# Side-chain requirements for a minibinder against a Braunvirinae DNA helicase

A protein binding to a surface of strands and loops has to cover exposed nonpolar side chains while satisfying the polar groups between them. The target here, a DNA helicase from Braunvirinae or possibly one domain of it, poses this problem to a helical minibinder of 94 residues. All structures and binding changes below are predictions of a computational model, not experimental observations.

Target sequence: MKLICTNVIKDFNDAFNKGSEYNATEFKNDMCLITGDRPHKNHDTFQALKCLDYVVIPGIATFKVTE

Starting binder: SLSFKEILSLLASPELQSREEKLEVIVKLIEFASTNPLSEKEKQVVKNIISILKFQIDILKEDGDDKRVAEYKRKKRELSKVARKKGVEVPEDQ

The predicted pose of the binder on its target:
């Protein structure tokens, strides 16, 4: 599944950038794992929640599913 | 008082962008779950949020943000306690 980053906090610009596309696992129970550009410390994948029209890493980044 | 759907809308909101703002939404979720019955779908969402809190605590530990680690651990514990009272299966913290 492909996502586009719509927002990210500055501290995580090493992993995600607004306007870029990212790969994610398919949803399971409305959750997925998103792979960033680079590891943030020791984390190269991030658990995220499907929430309405967004996929959210709460307090870190928001995404939309691309076609 | 906020409905469950309104709480989820805030959690998803691109306008609430900081960790502090999202933690306040978790406080509202704890309040809702303390005072209302939860449907089976709402229970699954609460279980998912507890899992995400565990994941984010691990990130905060690696960042060395001990104050936020303590705050997130308290909120995860509070939400887990309420969730267990409502019959939600919550994994033990490791």
């Amino acid at each position: 599944m492909k996502l586009i980053c719509t927002n990210v906090i500055k501290d995580f610009n090493d992993a995600f950038n607004k306007g870029s596309e990212y790969n994610a696992t398919e949803f399971k129970n409305d959750m997925c794992l998103i792979t960033g550009d680079r590891p943030h410390k020791n984390h190269d994948t991030f658990q995220a929640l499907k929430c309405l029209d967004y996929v959210v890493i709460p307090g870190i980044a928001t995404f939309k599913v691309t076609e | 008082s906020l409905s469950f759907k309104e709480i989820l809308s805030l959690l998803a909101s691109p306008e609430l962008q900081s960790r502090e703002e999202k933690l306040e939404v978790i406080v509202k979720l704890i309040e809702f779950a303390s005072t209302n019955p939860l449907s089976e779908k709402e229970k699954q969402v609460v279980k998912n949020i507890i899992s995400i809190l565990k994941f984010q605590i691990d990130i905060l530990k690696e960042d060395g943000d001990d104050k936020r680690v303590a705050e997130y651990k308290r909120k995860k514990r509070e939400l887990s306690k309420v969730a267990r009272k409502k019959g939600v299966e919550v994994p033990e913290d490791q």

Mutations always refer to the binder. Each design is made from, and compared with, the best one so far, called the baseline.

## Helix 3 and the start of helix 2

The first design, Ile52Phe, alters a helix 3 residue that rests against target Met31, Gln47, Ala48, Leu49 and Pro58. The mutation is predicted to be strongly damaging, and no reliable binding pose emerges. The aromatic ring is probably too large for this enclosed position.

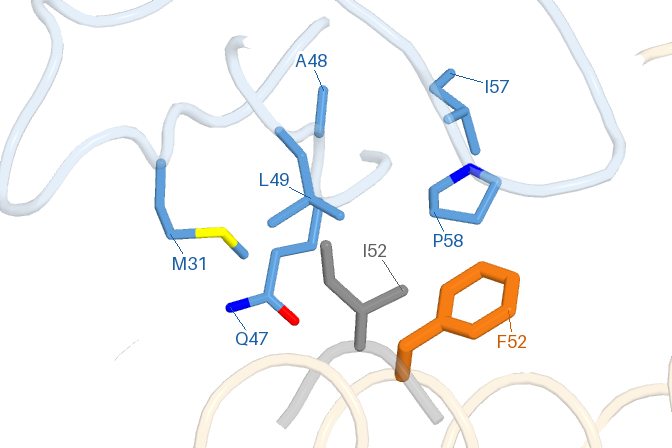
Ile52Phe beside target Met31, Gln47, Leu49 and Pro58, with the old side chain gray, the new one orange and target residues blue. Dashes in these pictures mark polar contacts in a single prediction; the text follows the consensus of the predictions, so the two can differ.

Further along the helix, Ile59Phe replaces a side chain that contacts target Phe12, His43 and Phe46. This is predicted to be highly deleterious. The ring keeps both target phenylalanines but trades His43 for His40 and Ile60, while binder Asp63 loses its hydrogen bond to His40 and approaches the like charge of target Asp11. The extra bulk seems to shift the helix, at a cost that a new salt bridge from binder Arg19 to Asp11 does not repay.

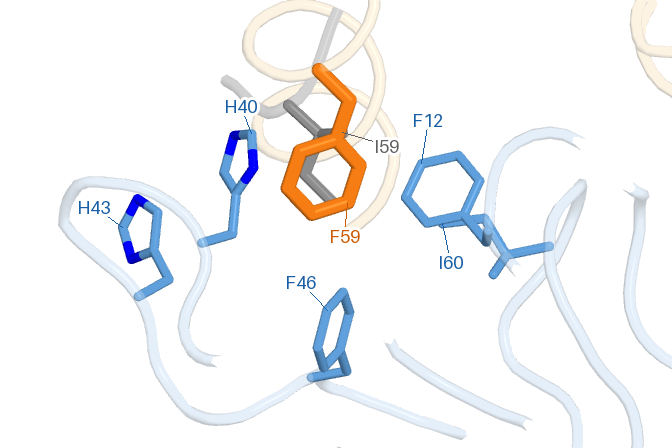
Ile59Phe with target Phe12, His40, His43, Phe46 and Ile60.

Arg19Asn/Asp58Asn changes an arginine in helix 2 that lies on target Phe12 and Gly59, and an aspartate that only grazes target His43. The pair is predicted to be damaging. Asn58 remains marginal and Asn19 finds no lasting partner, so the loss of arginine's reach is a plausible cause.

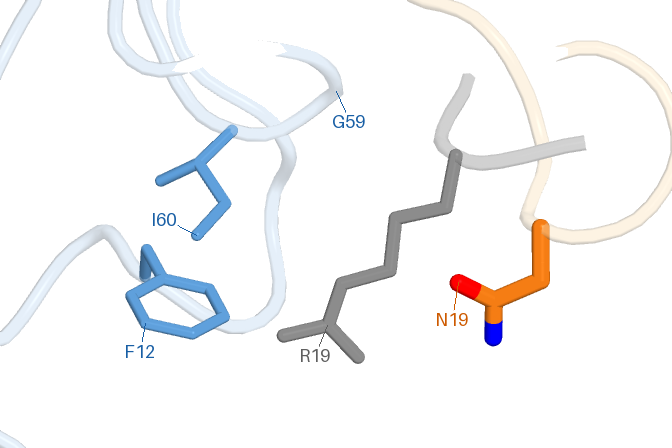
Arg19Asn with target Phe12, Gly59 and Ile60.

Glu62Gln/Asp63Gly removes the carboxylates that hydrogen-bond to target His43 and His40, respectively. The outcome is predicted to be severely deleterious, with no dependable pose. Weaker pairing with the histidines and glycine's poor helix propensity could both contribute.

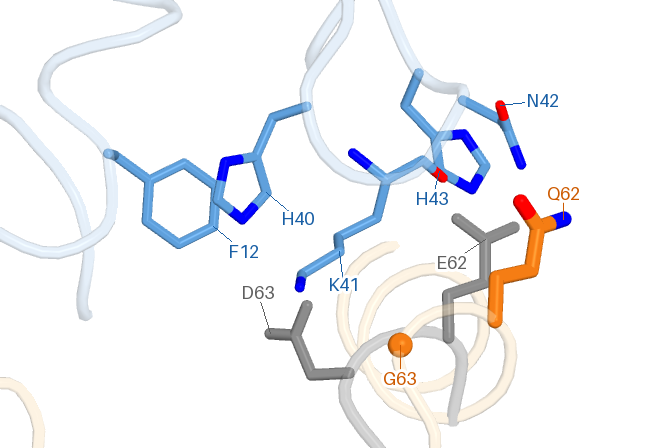
Glu62Gln/Asp63Gly with target His40, Lys41, Asn42 and His43.

## The loop after helix 1 and the face of helix 3

Leu16Phe affects a loop residue with no persistent target contact. It is predicted to be beneficial and enters the baseline. Phe16 also lacks a steady partner in this model, although binder Gln17 now touches target Ala61. The ring may alter how the loop sits, but the contacts explain little.

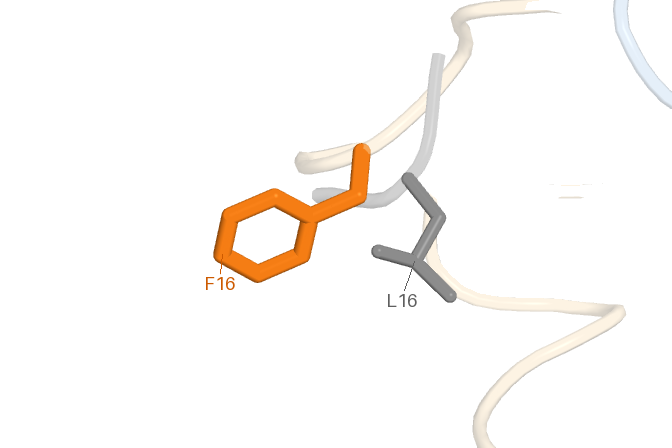
Leu16Phe, with no target residue near enough to be drawn.

In Gln17Trp/Gln44Thr, the first glutamine lies against target Ile60 and Ala61, and the second against target Asn29. Together the mutations are predicted to be very damaging. Trp17 covers target Gly59, Ala61 and Thr62, Thr44 scarcely reaches Asn29, and binder Ala12 and Pro14 both leave target Tyr54. The indole may gain its contacts by displacing the loop.

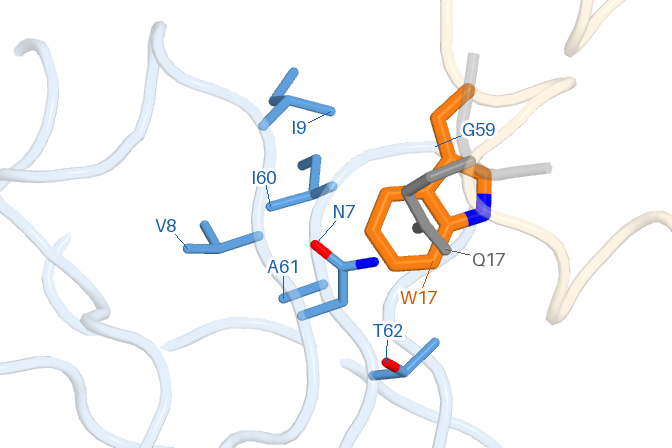
Gln17Trp with target Asn7, Ile9, Gly59, Ile60, Ala61 and Thr62.

Phe55Ser/Glu62Asp removes a ring lying on target His43, Phe46 and Gln47, and shortens an acid that touches His43 and, in this baseline, hydrogen-bonds to target Asn42. The combination is predicted to be neutral and is not kept. Ser55 makes only a glancing contact with Gln47, while Asp62 hydrogen-bonds to His43. Either the ring contributes little or the aspartate compensates for it.

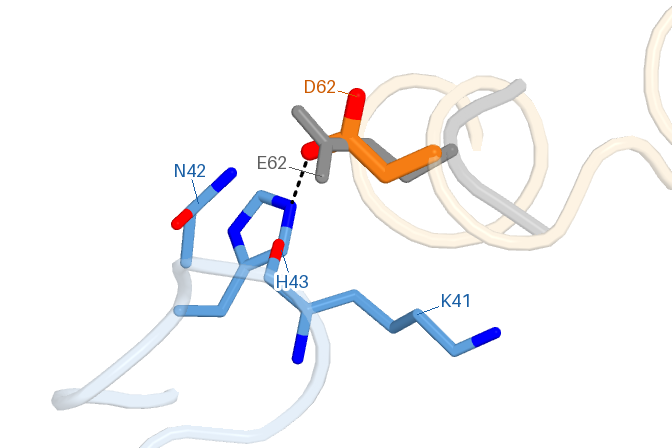
Glu62Asp with target Lys41, Asn42 and His43.

Asn48Trp replaces an amide that hydrogen-bonds to the backbone of target Asn29 and leans on target Met31. The substitution is predicted to be strongly deleterious, and the binder has no well-defined placement. Tryptophan probably cannot fit where the small amide meets the backbone.

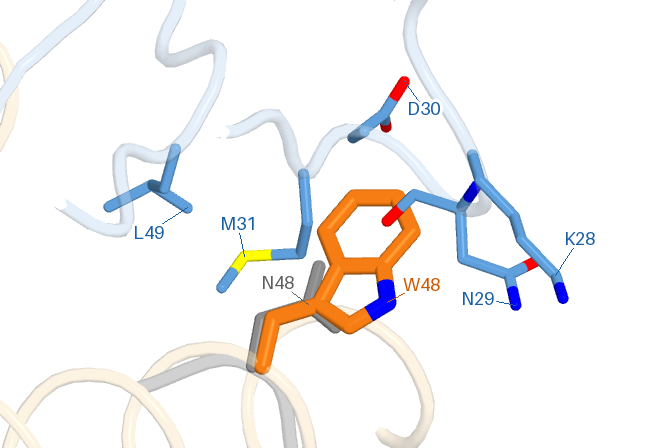
Asn48Trp, superimposed on the baseline pose, with target Lys28, Asn29, Asp30 and Met31.

## Helix 1 and the surface around target Pro58

In helix 1, Ser9Glu lengthens a residue that just brushes target Leu52. This is predicted to be advantageous, and the design becomes the baseline. Binder Glu9 and Leu8 now both rest on Leu52, although binder Gln44 leaves target Asn29. No salt bridge appears, so the gain may come from glutamate's methylene groups and its greater helix propensity.

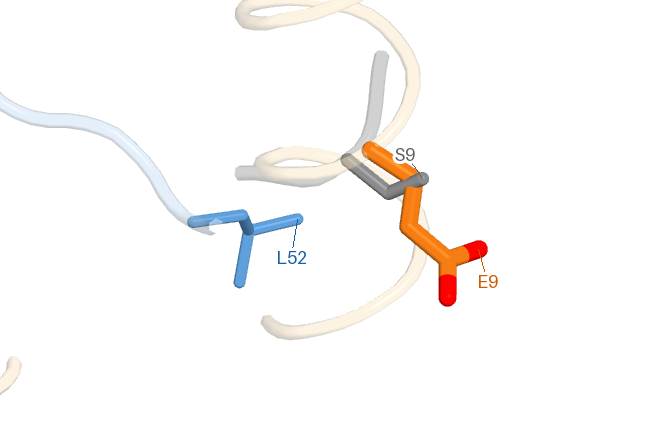
Ser9Glu with target Leu52.

Gln56Ile exchanges a side chain hydrogen-bonded to the backbone of target Pro58 for a hydrocarbon. It is predicted to be highly damaging. Ile56 still touches Pro58, and binder Gln17 gains hydrogen bonds to the target backbone nearby. However, isoleucine cannot donate to the proline carbonyl, which is probably left covered without a partner.

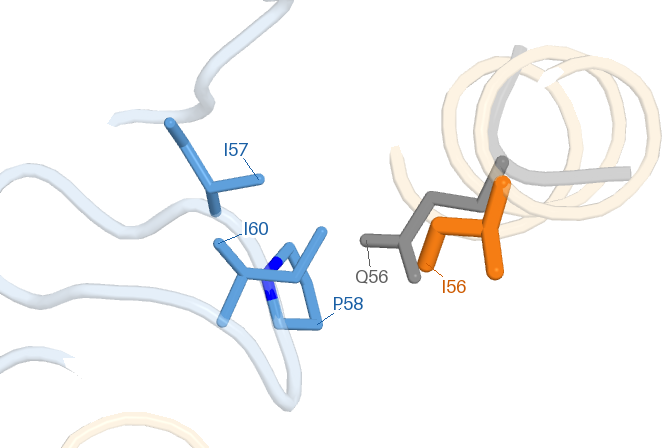
Gln56Ile with target Ile57, Pro58 and Ile60.

Phe16Tyr/Arg19Phe returns to the loop and its neighbour in helix 2. In the present baseline Phe16 lies against target Asn7, Ile9 and the stretch from Gly59 to Thr62, with a backbone hydrogen bond to Asn7, while Arg19 touches target Phe12 and Ile60. The double mutation is predicted to be severely deleterious. Tyr16 loses the hydrogen bond along with Gly59 and Thr62, and Phe19 retains only Ile60. A poorly accommodated hydroxyl, the missing arginine or both may be responsible.

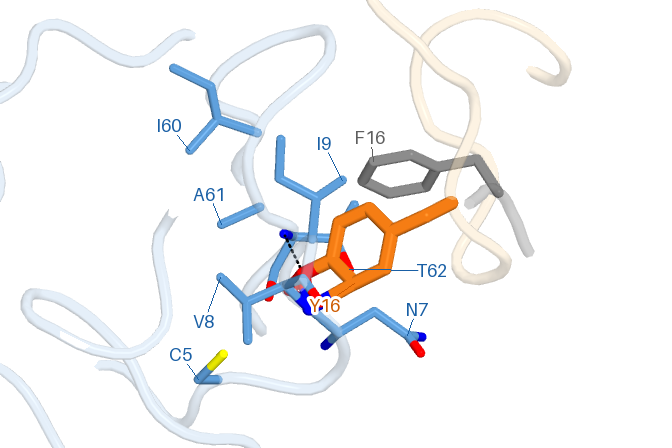
Phe16Tyr with target Asn7, Ile9, Ile60, Ala61 and Thr62.

Pro14Arg alters a loop residue that sits on target Tyr54 and Thr62 and hydrogen-bonds through its backbone to target Asn7. The change is predicted to be very damaging. Arg14 preserves only the backbone bond, suggesting that proline's compact ring supplies useful packing and perhaps loop rigidity.

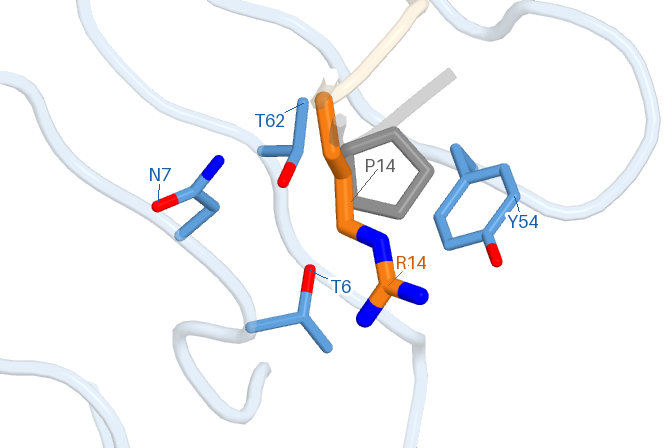
Pro14Arg with target Thr6, Asn7, Tyr54 and Thr62.

Asn48Tyr/Phe55Leu changes both the amide at target Asn29 and Met31 and the ring on target Phe46 and Gln47. This design is predicted to be strongly deleterious and yields no trustworthy pose. Tyr48 is the likelier cause, since tryptophan alone had a similar effect there, whereas a design lacking the Phe55 ring was tolerated.

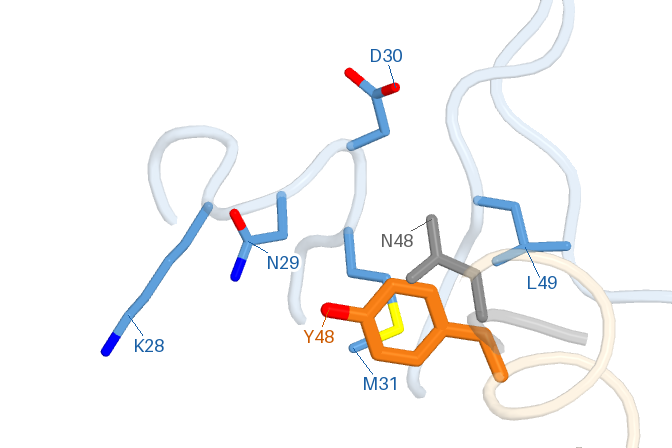
Asn48Tyr with target Lys28, Asn29, Asp30 and Met31.

Leu11Gln introduces an amide where leucine touches target Cys51 and Pro58. It is predicted to be highly damaging. Gln11 keeps both neighbours, but binder Pro14 leaves target Thr62 and binder Arg19 leaves target Ile60. Burying a polar group on this nonpolar patch probably costs hydration without providing a hydrogen bond in return.

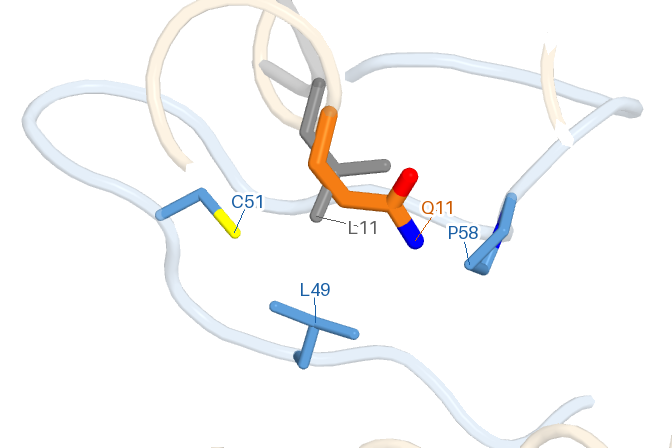
Leu11Gln with target Leu49, Cys51 and Pro58.

## The Leu49–Cys51 patch and surrounding positions

Val45Phe/Ile52Val enlarges a residue with no stable target contact and trims the isoleucine set among target Met31, Gln47, Ala48, Leu49 and Pro58. The pair is predicted to be beneficial, and both mutations are carried forward. Phe45 reaches target Leu49 and Cys51, while Val52 keeps Met31, Gln47 and Pro58 and adds a backbone hydrogen bond to Gln47. Binder Ile49 also meets target Leu49, and binder Gln56 meets target Ile60. Redistributing bulk may seat the helix better, though neither mutation is tested alone.

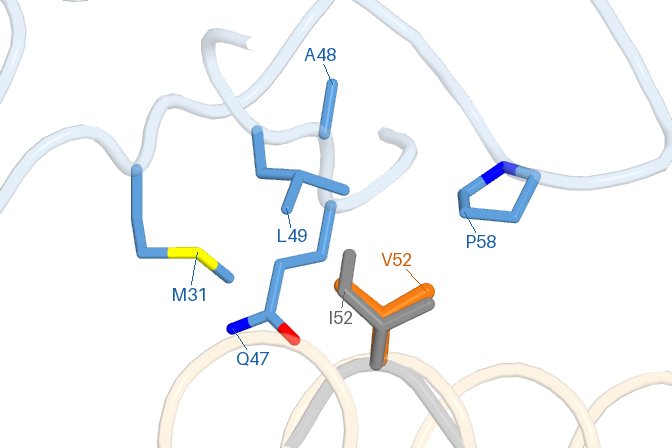
Ile52Val with target Met31, Gln47, Ala48, Leu49 and Pro58.

Gln56Ile/Tyr72Phe replaces the glutamine that bonds to the target Pro58 backbone and now touches Ile60, together with a helix 4 tyrosine that has no steady target contact. The result is predicted to be severely damaging. Ile56 lies on target Ile57 and Pro58 without the hydrogen bond, and Phe72 gains no partner. The earlier result for Gln56Ile alone points to position 56.

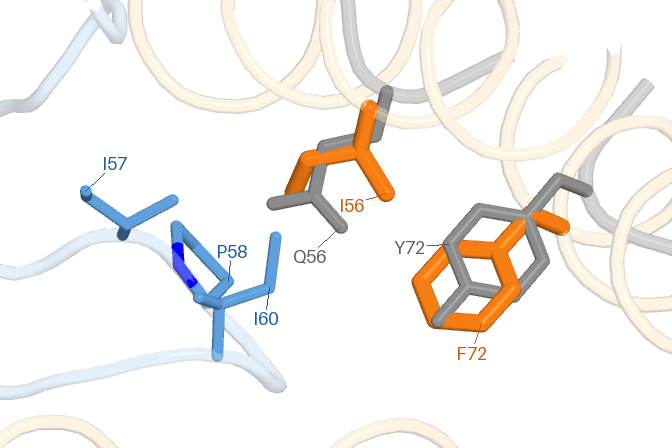
Gln56Ile/Tyr72Phe with target Ile57, Pro58 and Ile60.

Arg68Lys preserves the charge of another helix 4 residue that makes no lasting contact with the target. It is predicted to be strongly deleterious. Lys68 likewise has no target partner, yet the backbone hydrogen bonds from binder Phe16 to target Asn7 and from binder Val52 to target Gln47 disappear. The contacts do not reveal why, although an effect on the binder's own fold is possible.

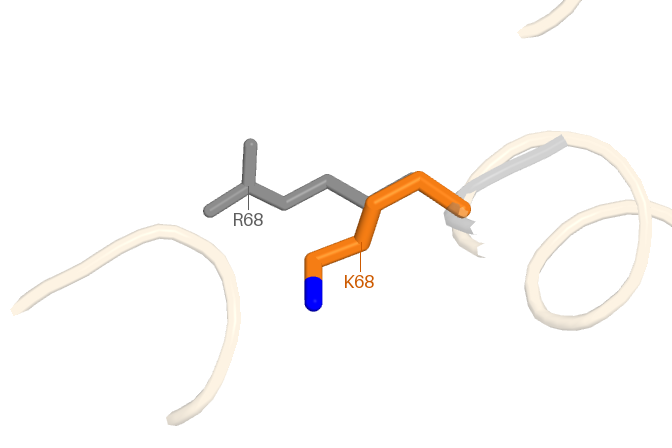
Arg68Lys, with no target residue within drawing range.

Pro14Asn/Lys22Leu changes the proline, now resting on target Thr6 and Tyr54 with its backbone bonded to Asn7, and a lysine lying over target Pro58 and Gly59. These mutations are predicted to be deleterious. Asn14 hydrogen-bonds to Thr6, Tyr54 and Thr62, but Leu22 keeps only Pro58, and binder Leu11 and Ala12 leave target Cys51. The new polar bonds apparently do not offset the lost packing.

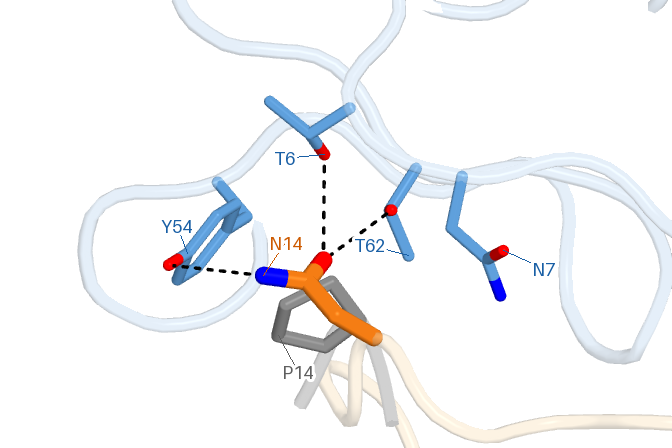
Pro14Asn with target Thr6, Asn7, Tyr54 and Thr62.

Leu8Gln substitutes a helix 1 residue that covers target Cys51 and Leu52. The mutation is predicted to be damaging. Gln8 retains both contacts, while binder Pro14 slips from target Thr6 and Tyr54. As at position 11, an amide seems a poor match for nonpolar neighbours.

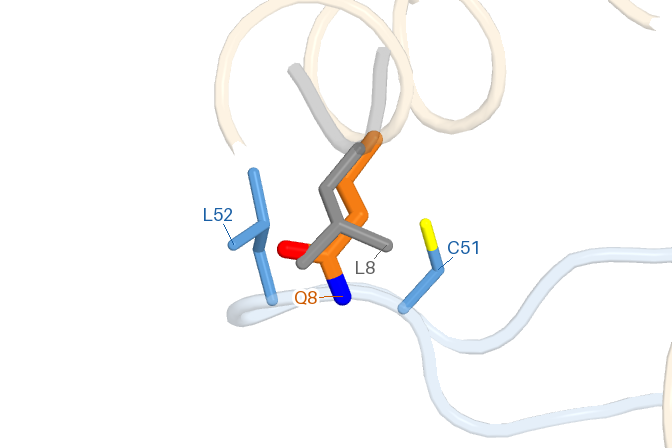
Leu8Gln with target Cys51 and Leu52.

## What the target asks of a binder

The best design carries Ser9Glu/Leu16Phe/Val45Phe/Ile52Val. It is predicted to bind far better than the starting design, and its interface is modelled with confidence.

Final binder: SLSFKEILELLASPEFQSREEKLEVIVKLIEFASTNPLSEKEKQFVKNIISVLKFQIDILKEDGDDKRVAEYKRKKRELSKVARKKGVEVPEDQ

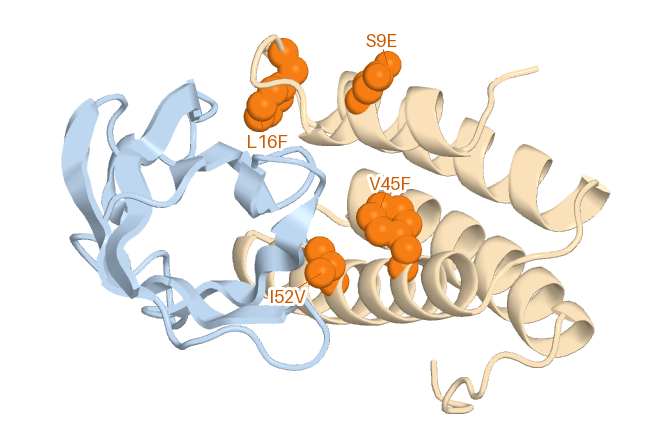
The final complex, with the target pale blue, the binder pale orange and the side chains that differ from the start as orange spheres.

The predictions favor nonpolar cover for target Leu49, Cys51 and Leu52, supplied by binder Leu8, Leu11, Ala12 and Phe45, with the long side chain of Glu9 at the edge. In the binder's loop, they favor Pro14 against target Tyr54 and Phe16 between target Asn7 and Ala61. Binder Arg19 and Lys22 extend the interface over target Phe12 and Pro58 to Ile60, although they were changed only alongside other residues.

Along helix 3, the preference is for modest aliphatic residues: Val52, paired with Phe45, over target Met31 and Pro58, and Ile59 against target Phe12 and Phe46. Binder Asn48 and Gln56 provide amides for the target backbone at Asn29 and Pro58, and acids at binder positions 62 and 63 meet target His43 and His40. Position 55 appears more permissive, at least alongside Asp62.

The predictions disfavor aromatic rings at binder positions 48, 52 and 59, glutamine at 8 and 11, isoleucine at 56 and replacement of Pro14. They also favor retaining Arg68, even though it has no steady contact with the target.